The target is a coenzyme PQQ synthesis D family protein from Clostridium.

Target sequence: MKKKECNKKDNINKKANYNFLLYVPEIKYNNWKVVDNKVVIYFEVKDPVKRFIGWLYKTSPSCDITFDELCTKAWLLIDGKRCVYDIAKIMAKECNESIDSSIHRVVPYIHHIAKKGWISFKEVKKVS

Starting nanobody, numbered sequentially rather than by an antibody scheme: EVQLVESGGGLVQAGGSLRLSCVASGITFLSQALAWYRQPPGNERDWVATILNTLTLYADSVKGRFTVSRDNAKNTLYLQMNSLEPEDTATYYCWDIMKNIWGQGTLVTVSS

The two are predicted to dock like this:
Amino acid sequence: MKKKECNKKDNINKKANYNFLLYVPEIKYNNWKVVDNKVVIYFEVKDPVKRFIGWLYKTSPSCDITFDELCTKAWLLIDGKRCVYDIAKIMAKECNESIDSSIHRVVPYIHHIAKKGWISFKEVKKVS
Amino acid sequence: EVQLVESGGGLVQAGGSLRLSCVASGITFLSQALAWYRQPPGNERDWVATILNTLTLYADSVKGRFTVSRDNAKNTLYLQMNSLEPEDTATYYCWDIMKNIWGQGTLVTVSS
């Protein structure tokens, strides 16, 4: 009896990707402003060696990042109620592109800002 | 403590227009990033529009009929609602995105 579990593994990976689209992000990091109609995030250098060196030489360990227009729009759509898929749908219409193309751009962005600690996720929304 | 107060709701016939207003209590200024949401009777709160200075985003269901704007001198956020339909009946809420505070809502009823 020869049964392969490869299809089961592929289905699990596909289901995990689908679940990320149902995650509901919310902004947790409050050190941001709007400059010239763009979101600017202010953050500290987290490397302890760089923080110590900055203290020793009295230099600021602070940095900022300015979001472009599309990232600004996506950031402003994070409301703690809208899942990642809903954000991608709105952005697809804003960019006049397919939902698949929008997901390809929005998911890495959301993942990146989550890894930075600037957003967190509530529980996964249920379809039922 | 800062509160947002919506006004301008009421009963209007289909095809009519209303303008909603949102102000912050006390001496607090509204942030540059603001939004309108609405909650139809018996349903969840739905996004309507977002404004960042002159940048605006709209839900498909209201695009072309609703216009979000702000008057910094009056510290007021507006929602101009034209060509109202019965499906627009809802309690409308303003949200100050940067401060993460919500208003208590103003009821809009559109009769056919």

The structures and binding effects described here may be plausible, but all are predictions rather than measurements.

## Variant 1: CDR1 and CDR3

After Gln32→Tyr and Met98→Lys, the binder was predicted to hold the target more loosely than the starting design did. Neither version settled into a reliable binding position, so there were no contacts to explain the drop. The starting design remained the current lead.

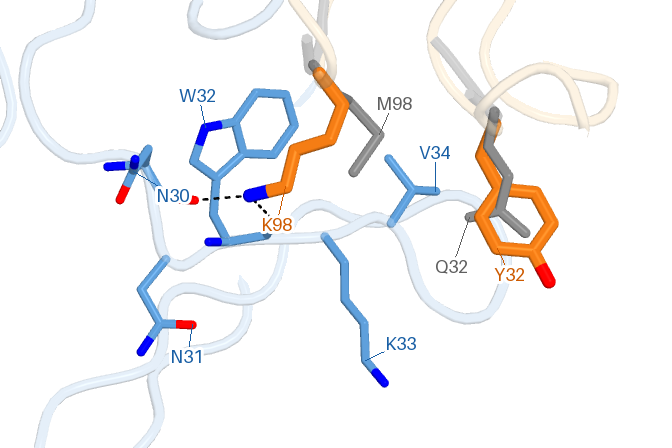
Gln32→Tyr and Met98→Lys, with old side chains in gray, new ones in orange, and target residues including Trp32, Lys33 and Val34 in blue. Each close-up shows one of several predicted models, with close polar atoms joined by dashes; a bond that most other predictions lack is treated as absent in the text.

## Variant 2: CDR2

The computed effect of Asn53→Leu and Thr54→Ile on binding was detrimental. Two polar loop residues became hydrophobic, but the binder's placement stayed uncertain, leaving the cause unclear. Both mutations were dropped.

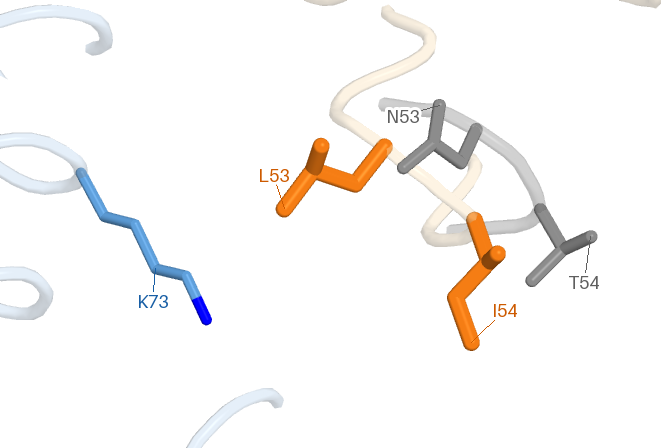
Asn53→Leu and Thr54→Ile with target Lys73, the old binder overlaid on the new pose.

## Variant 3: CDR3

Against the current lead, Ile97→Lys and Met98→Asn were predicted to make a far better binder. A defined interface appeared. Lys97 lay against target Trp32, Trp75 and Leu76 and hydrogen-bonded to the backbone of target Trp75, Leu76 and Ile78, while Asn98 also rested on target Trp32.

Lysine plausibly suited this spot because its hydrocarbon stem can cover nonpolar side chains while its amine reaches carbonyls exposed at the end of a helix. Isoleucine offers no such donor. The two mutations were not separated, and both passed into the new lead.

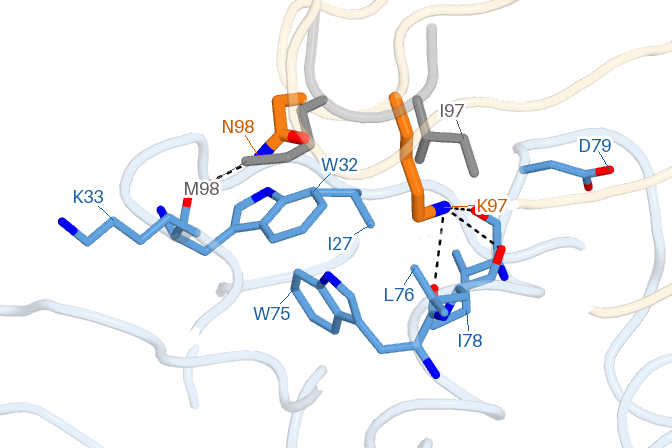
Ile97→Lys and Met98→Asn with target Trp32, Trp75, Leu76 and Ile78.

## Variant 4: CDR1 and CDR2

Modelling suggested that Thr28→Ser and Asn53→Gly greatly enhanced recognition of the target, and this became the current lead. Binder position 28 made no consistent contact before or after, and position 53 only grazed target Val34 and Asn37 in both forms.

The changes came nearby. Binder Ser31 gained contact with target Lys33 and a backbone-to-backbone hydrogen bond with target Val34, from which binder Gln32 withdrew. Binder Leu52 also reached target Thr72. Glycine's small size and backbone freedom may have let the loops settle, though Ser28 could have contributed.

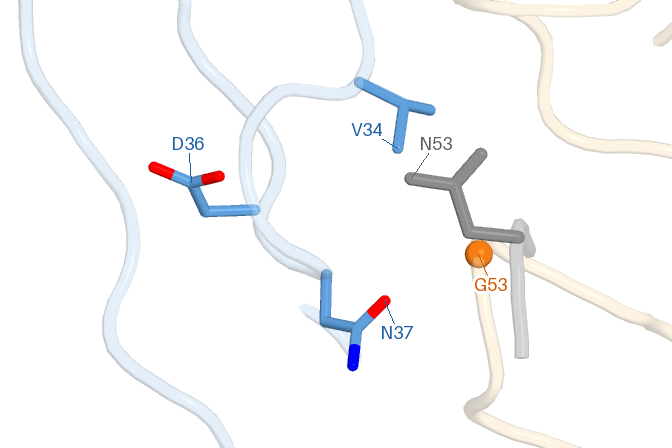
Asn53→Gly with target Val34, Asp36 and Asn37.

## Variant 5: CDR2

For the Leu52→Phe and Gly53→Lys variant, predicted binding deteriorated sharply. Leu52 had nestled among target Val34, Asn37, Lys38, Thr72 and Leu76, whereas the variant could not be placed reliably. A rigid ring beside a long, charged side chain may have overcrowded this part of the interface.

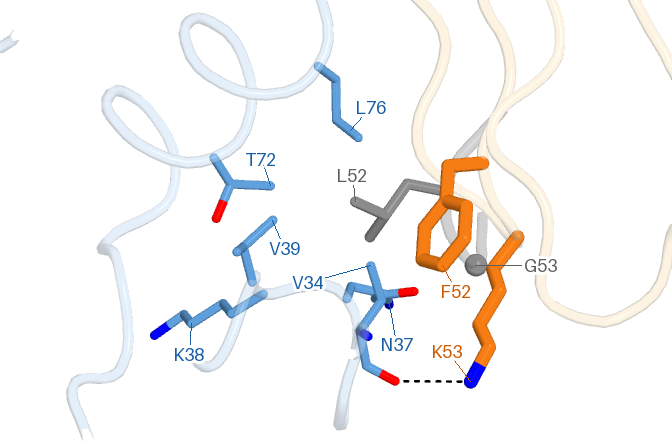
Leu52→Phe and Gly53→Lys with target Val34, Asn37, Lys38, Thr72 and Leu76.

## Variant 6: CDR1 and CDR3

The binder was modified through Ser31→Thr and Lys97→Ala, and its expected affinity fell steeply. Thr31 preserved serine's contacts. Ala97 still touched target Trp32 but lost lysine's packing with target Ile27, Trp75 and Leu76, along with its hydrogen bonds to the backbone. Binder Leu57 also left target Leu76. The contacts pointed to the shortened side chain at 97 as the likelier cause.

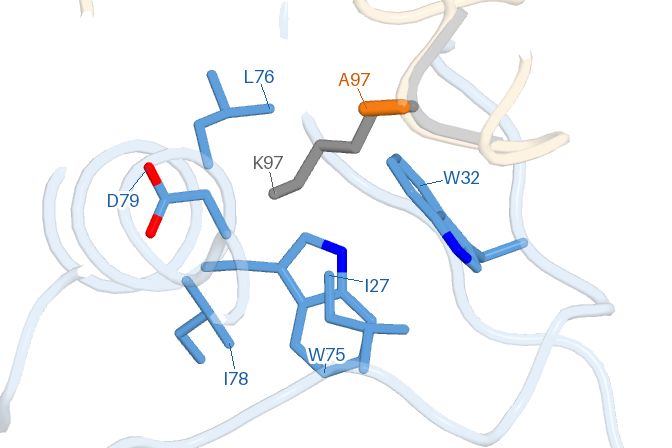
Lys97→Ala with target Ile27, Trp32, Trp75, Leu76 and Ile78.

## Variant 7: CDR2 and CDR3

After Gly53→Asp and Lys97→Ile, the modelled grip on the target was much looser than the current lead's, and no dependable complex emerged. Isoleucine kept hydrocarbon at 97 but removed the amine that had bonded to the target backbone. Aspartate added bulk and charge near target Val34 and Asn37, so either mutation could have hurt.

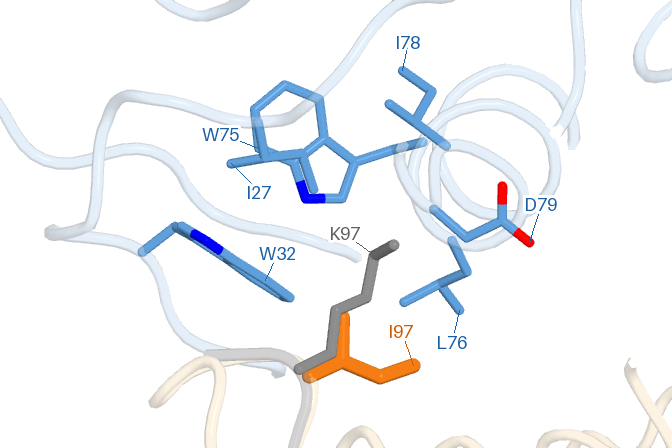
Lys97→Ile with target Trp32, Trp75, Leu76 and Ile78.

## Variant 8: CDR2

The predicted effect of Leu55→Tyr and Leu57→Tyr on binding was strongly detrimental. Both leucines had leaned on target Lys73, and Leu57 also met target Leu76, Leu77 and Glu94. With tyrosines, the binding position became uncertain. Compact aliphatic side chains may fit these target helices better than long, flat rings.

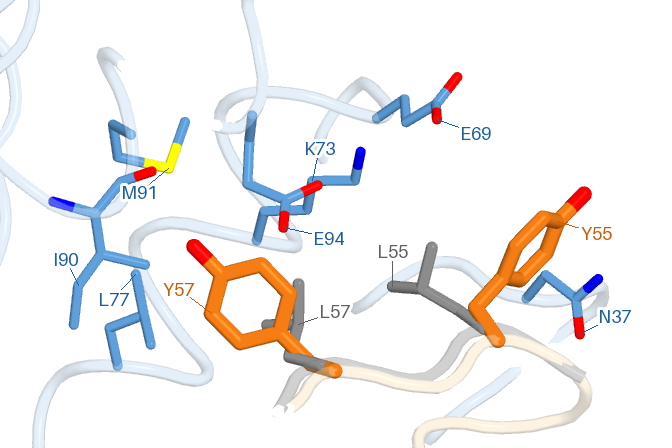
Leu55→Tyr and Leu57→Tyr overlaid on the earlier design's pose, with target Lys73, Leu77 and Glu94.

## Variant 9: CDR1 and CDR2

Against the current lead, Ser31→Tyr and Leu57→Phe were predicted to leave a far poorer binder. Tyr31 retained serine's contacts, but Phe57 kept only target Lys73. Binder Trp47 lost target Leu77 and Ile90, and binder Thr50 lost target Leu76.

A new backbone hydrogen bond from binder Arg45 to target Lys81, and contact between binder Leu55 and target Asn37, apparently did not compensate. The ring at 57 may have pried the binder off the hydrophobic patch.

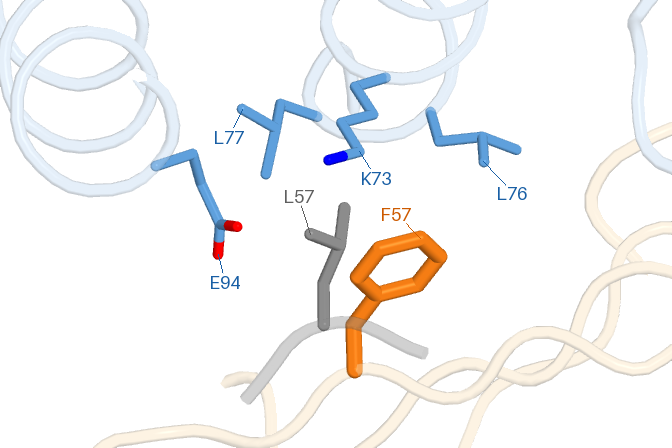
Leu57→Phe with target Lys73, Leu76, Leu77 and Glu94.

## Variant 10: CDR2

Modelling suggested that Gly53→Ser and Leu55→Phe severely hindered recognition of the target. Phe55 stayed on target Lys73, Ser53 gained a hydrogen bond to target Asn37, and binder Gln32 and Thr54 gained packing with target Val34 and Asn37, respectively.

However, binder Ser31 lost its hold on target Lys33 and Val34, and binder Thr50 left target Leu76. The new contacts seemed to come at the expense of more valuable ones, including CDR1's backbone pairing.

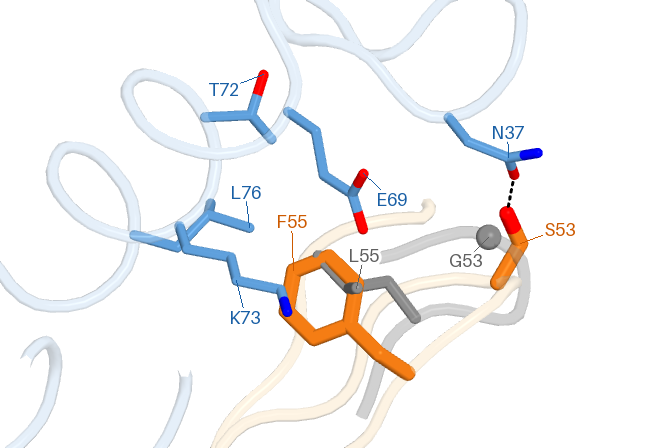
Gly53→Ser and Leu55→Phe with target Asn37, Lys73 and Leu76.

## Variant 11: CDR1 and CDR3

For the Ser31→Asn and Asn98→Gly variant, computed binding deteriorated greatly. Asn98 had rested on target Trp32 and hydrogen-bonded to its backbone, while glycine hardly reached it. Asn31 lost target Lys33 and the backbone bond with target Val34, and binder Leu52 and Leu57 lost target Thr72 and Leu76, respectively. Removing the anchor at 98 may have loosened the neighboring loops, though this pair alone could not show that.

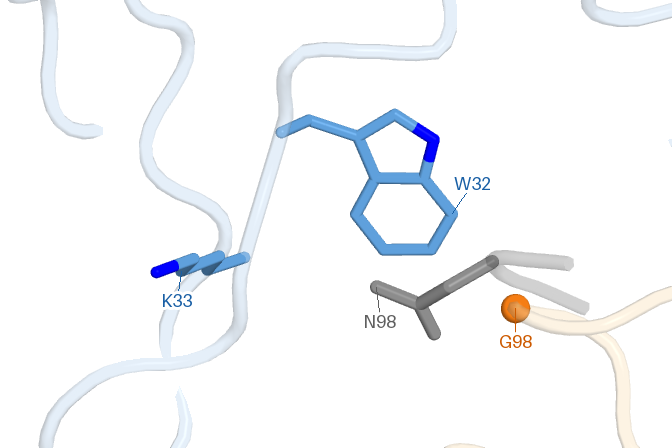
Asn98→Gly with target Trp32 and Lys33.

## Variant 12: CDR1 and CDR2

With Ser31→Ala and Thr54→Arg, the binder's predicted affinity held about steady, and the current lead was retained. Ala31 kept the contact with target Lys33 and the backbone bond with target Val34, so neither required serine's hydroxyl. Arg54 lost threonine's side-chain hydrogen bond to target Asn37 but kept the one from its own backbone. Reliance on main-chain atoms probably explained the tolerance at both sites.

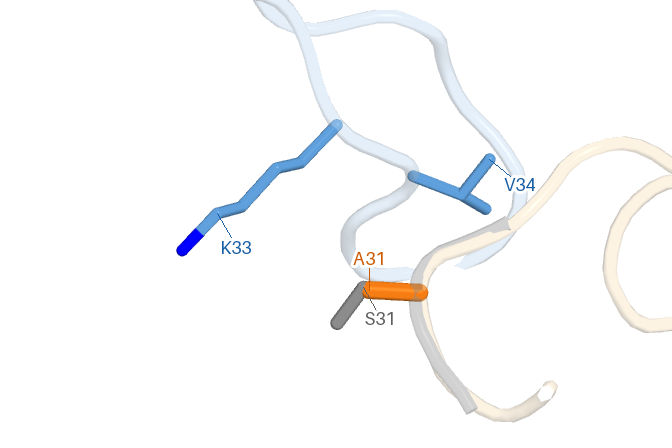
Ser31→Ala with target Lys33 and Val34.

## Variant 13: CDR2 and CDR3

After Gly53→Ile and Lys97→His, the binder was expected to hold on far more loosely than the current lead, and its position was unresolved. Histidine, shorter than lysine and mostly uncharged, would struggle to reproduce the bonds to the backbone of target Trp75, Leu76 and Ile78. Branched isoleucine may also have restricted the loop at 53.

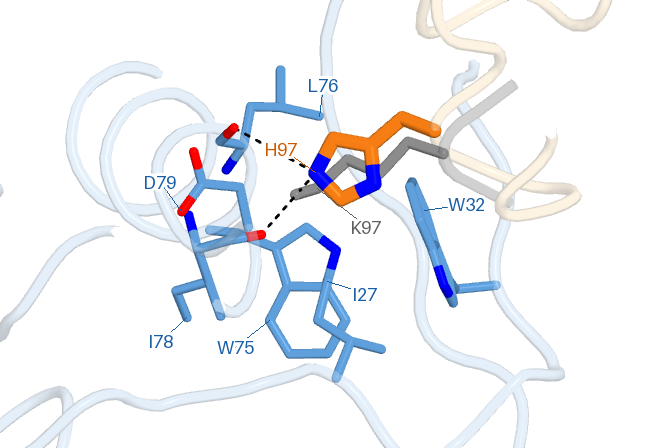
Lys97→His with target Trp32, Trp75, Leu76 and Ile78.

## Variant 14: CDR1 and CDR2

The modelled effect of Gln32→Trp and Leu52→Val on binding was highly unfavorable. Binder Gln32 had only brushed target Val34, while Leu52 had bridged from that strand to the helix bearing target Thr72 and Leu76. Tryptophan may have lacked room, but without a trustworthy structure the cause remained open.

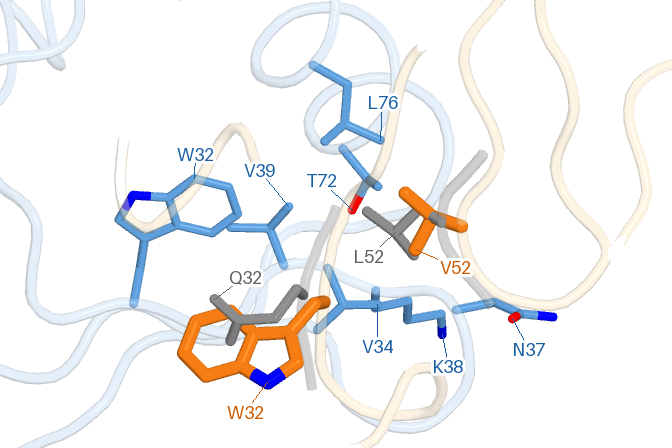
Gln32→Trp and Leu52→Val with target Trp32, Val34, Thr72 and Leu76.

## Variant 15: CDR2

Relative to the current lead, Thr54→Lys and Leu57→Trp were predicted to give a much poorer binder. Thr54 had bonded to target Asn37 and Leu57 had covered the target helices, but no clear binding arrangement survived. Because position 54 had accepted arginine, also long and positive, the bulky indole at 57 was the stronger suspect.

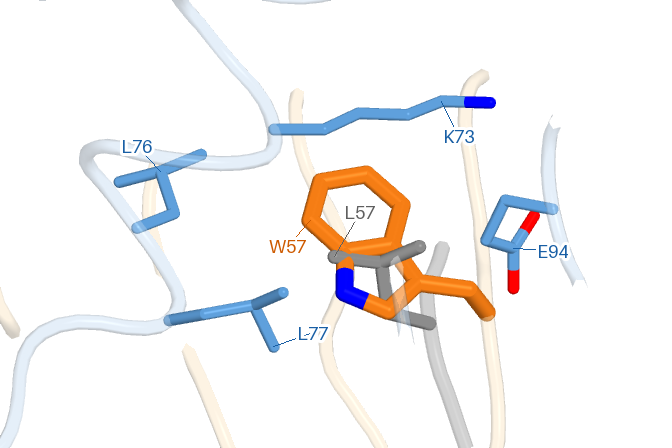
Leu57→Trp with target Lys73, Leu76, Leu77 and Glu94.

## Variant 16: CDR1 and CDR2

Modelling suggested that Ser31→Asn and Leu52→Gly enhanced recognition of the target, and both were carried into the new lead. This time Asn31 kept the contact with target Lys33 and the backbone bond with target Val34, making Asn98→Gly the likelier problem in variant 11.

Gly52 merely skimmed target Val34, Asn37 and Leu76. Binder Thr50 and Leu57 lost target Leu76, and Lys97 lost its bond to target Trp75. These losses did not explain the gain. Adjacent glycines might have relieved loop strain, but neither mutation was tested alone.

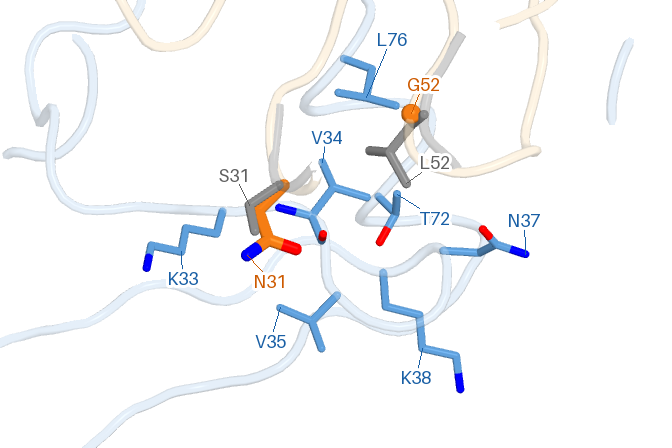
Ser31→Asn and Leu52→Gly with target Lys33, Val34, Asn37 and Leu76.

## Variant 17: CDR2

For the Gly52→Tyr and Leu57→Asn variant, predicted binding fell far below the current lead's, with no credible placement on the target. Tyrosine put a large ring where glycine had scarcely made contact. Asparagine replaced the nonpolar surface that had met target Lys73, Leu77 and Glu94. Both crowding and lost packing were plausible causes.

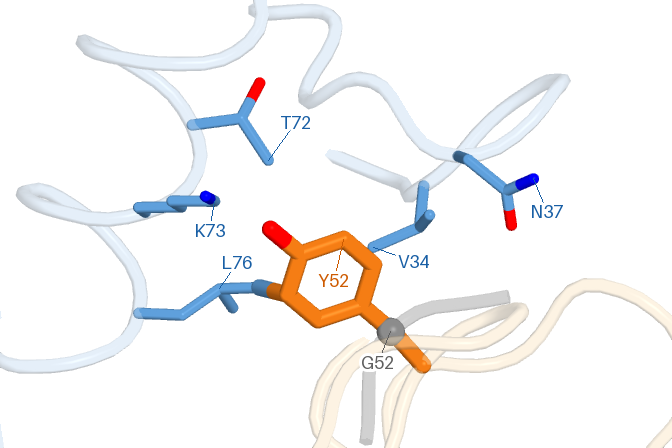
Gly52→Tyr with target Val34, Asn37, Thr72 and Leu76.

## Variant 18: CDR2 and CDR3

The binder was altered through Leu57→Asp and Asn98→Ala, and its computed affinity dropped sharply. Asp57 gave up leucine's packing and put a negative charge near target Glu94, probably repelling it. Ala98 still touched target Trp32 but lost the hydrogen bond to its backbone. Binder Trp47 left target Leu77, and binder Leu55 traded target Lys73 for Asn37. A new hydrogen bond from binder Gln32 to target Lys33 apparently could not offset this.

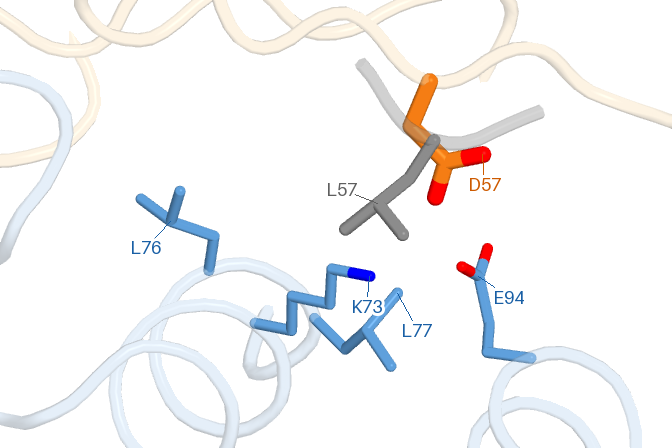
Leu57→Asp with target Lys73, Leu76, Leu77 and Glu94.

## What the predictions favor

The best design overall was variant 16, which carried Thr28→Ser, Ser31→Asn, Leu52→Gly, Asn53→Gly, Ile97→Lys and Met98→Asn. It had a confidently modelled interface and was predicted to bind far better than the starting nanobody.

Final sequence: EVQLVESGGGLVQAGGSLRLSCVASGISFLNQALAWYRQPPGNERDWVATIGGTLTLYADSVKGRFTVSRDNAKNTLYLQMNSLEPEDTATYYCWDKNKNIWGQGTLVTVSS

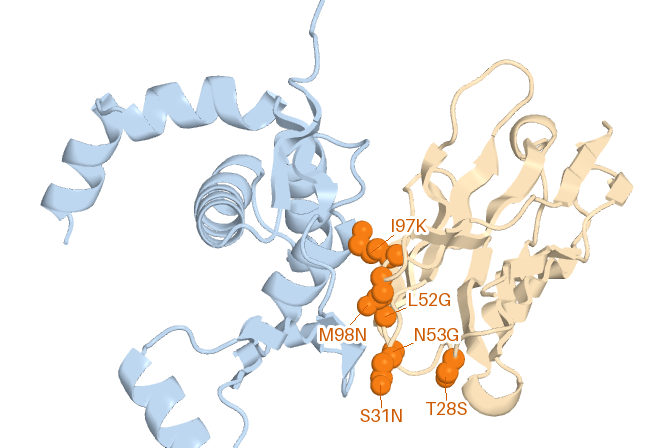
The final complex, with the target in pale blue, the binder in pale orange and side chains that differ from the start as orange spheres.

Because mutations came in pairs, preferences at single positions are inferences. In CDR3, the predictions favored Lys97 and Asn98, side chains that both pack against target Trp32 and hydrogen-bond to the target backbone. In CDR2, they favored leucines at 55 and 57 against the target helices, and glycine at 53. Position 52 did well with glycine or leucine but not in the variant with valine, so size alone was not the rule. Binder positions 31 and 54 appeared more tolerant, provided their backbone bonds to target Val34 and Asn37 survived.

Unmutated binder residues completed the modelled interface: Ala33 on target Trp32, Tyr37 and Trp95 on target Asp79, Trp47 on target Leu77 and Arg82, and Asp60 in a salt bridge with target Lys93.

The predictions argued against aromatic rings at binder positions 32, 52, 55 and 57, adding a side chain at 53, placing a polar or acidic residue at 57 beside target Glu94, and giving up the hydrogen-bonding side chains of Lys97 and Asn98.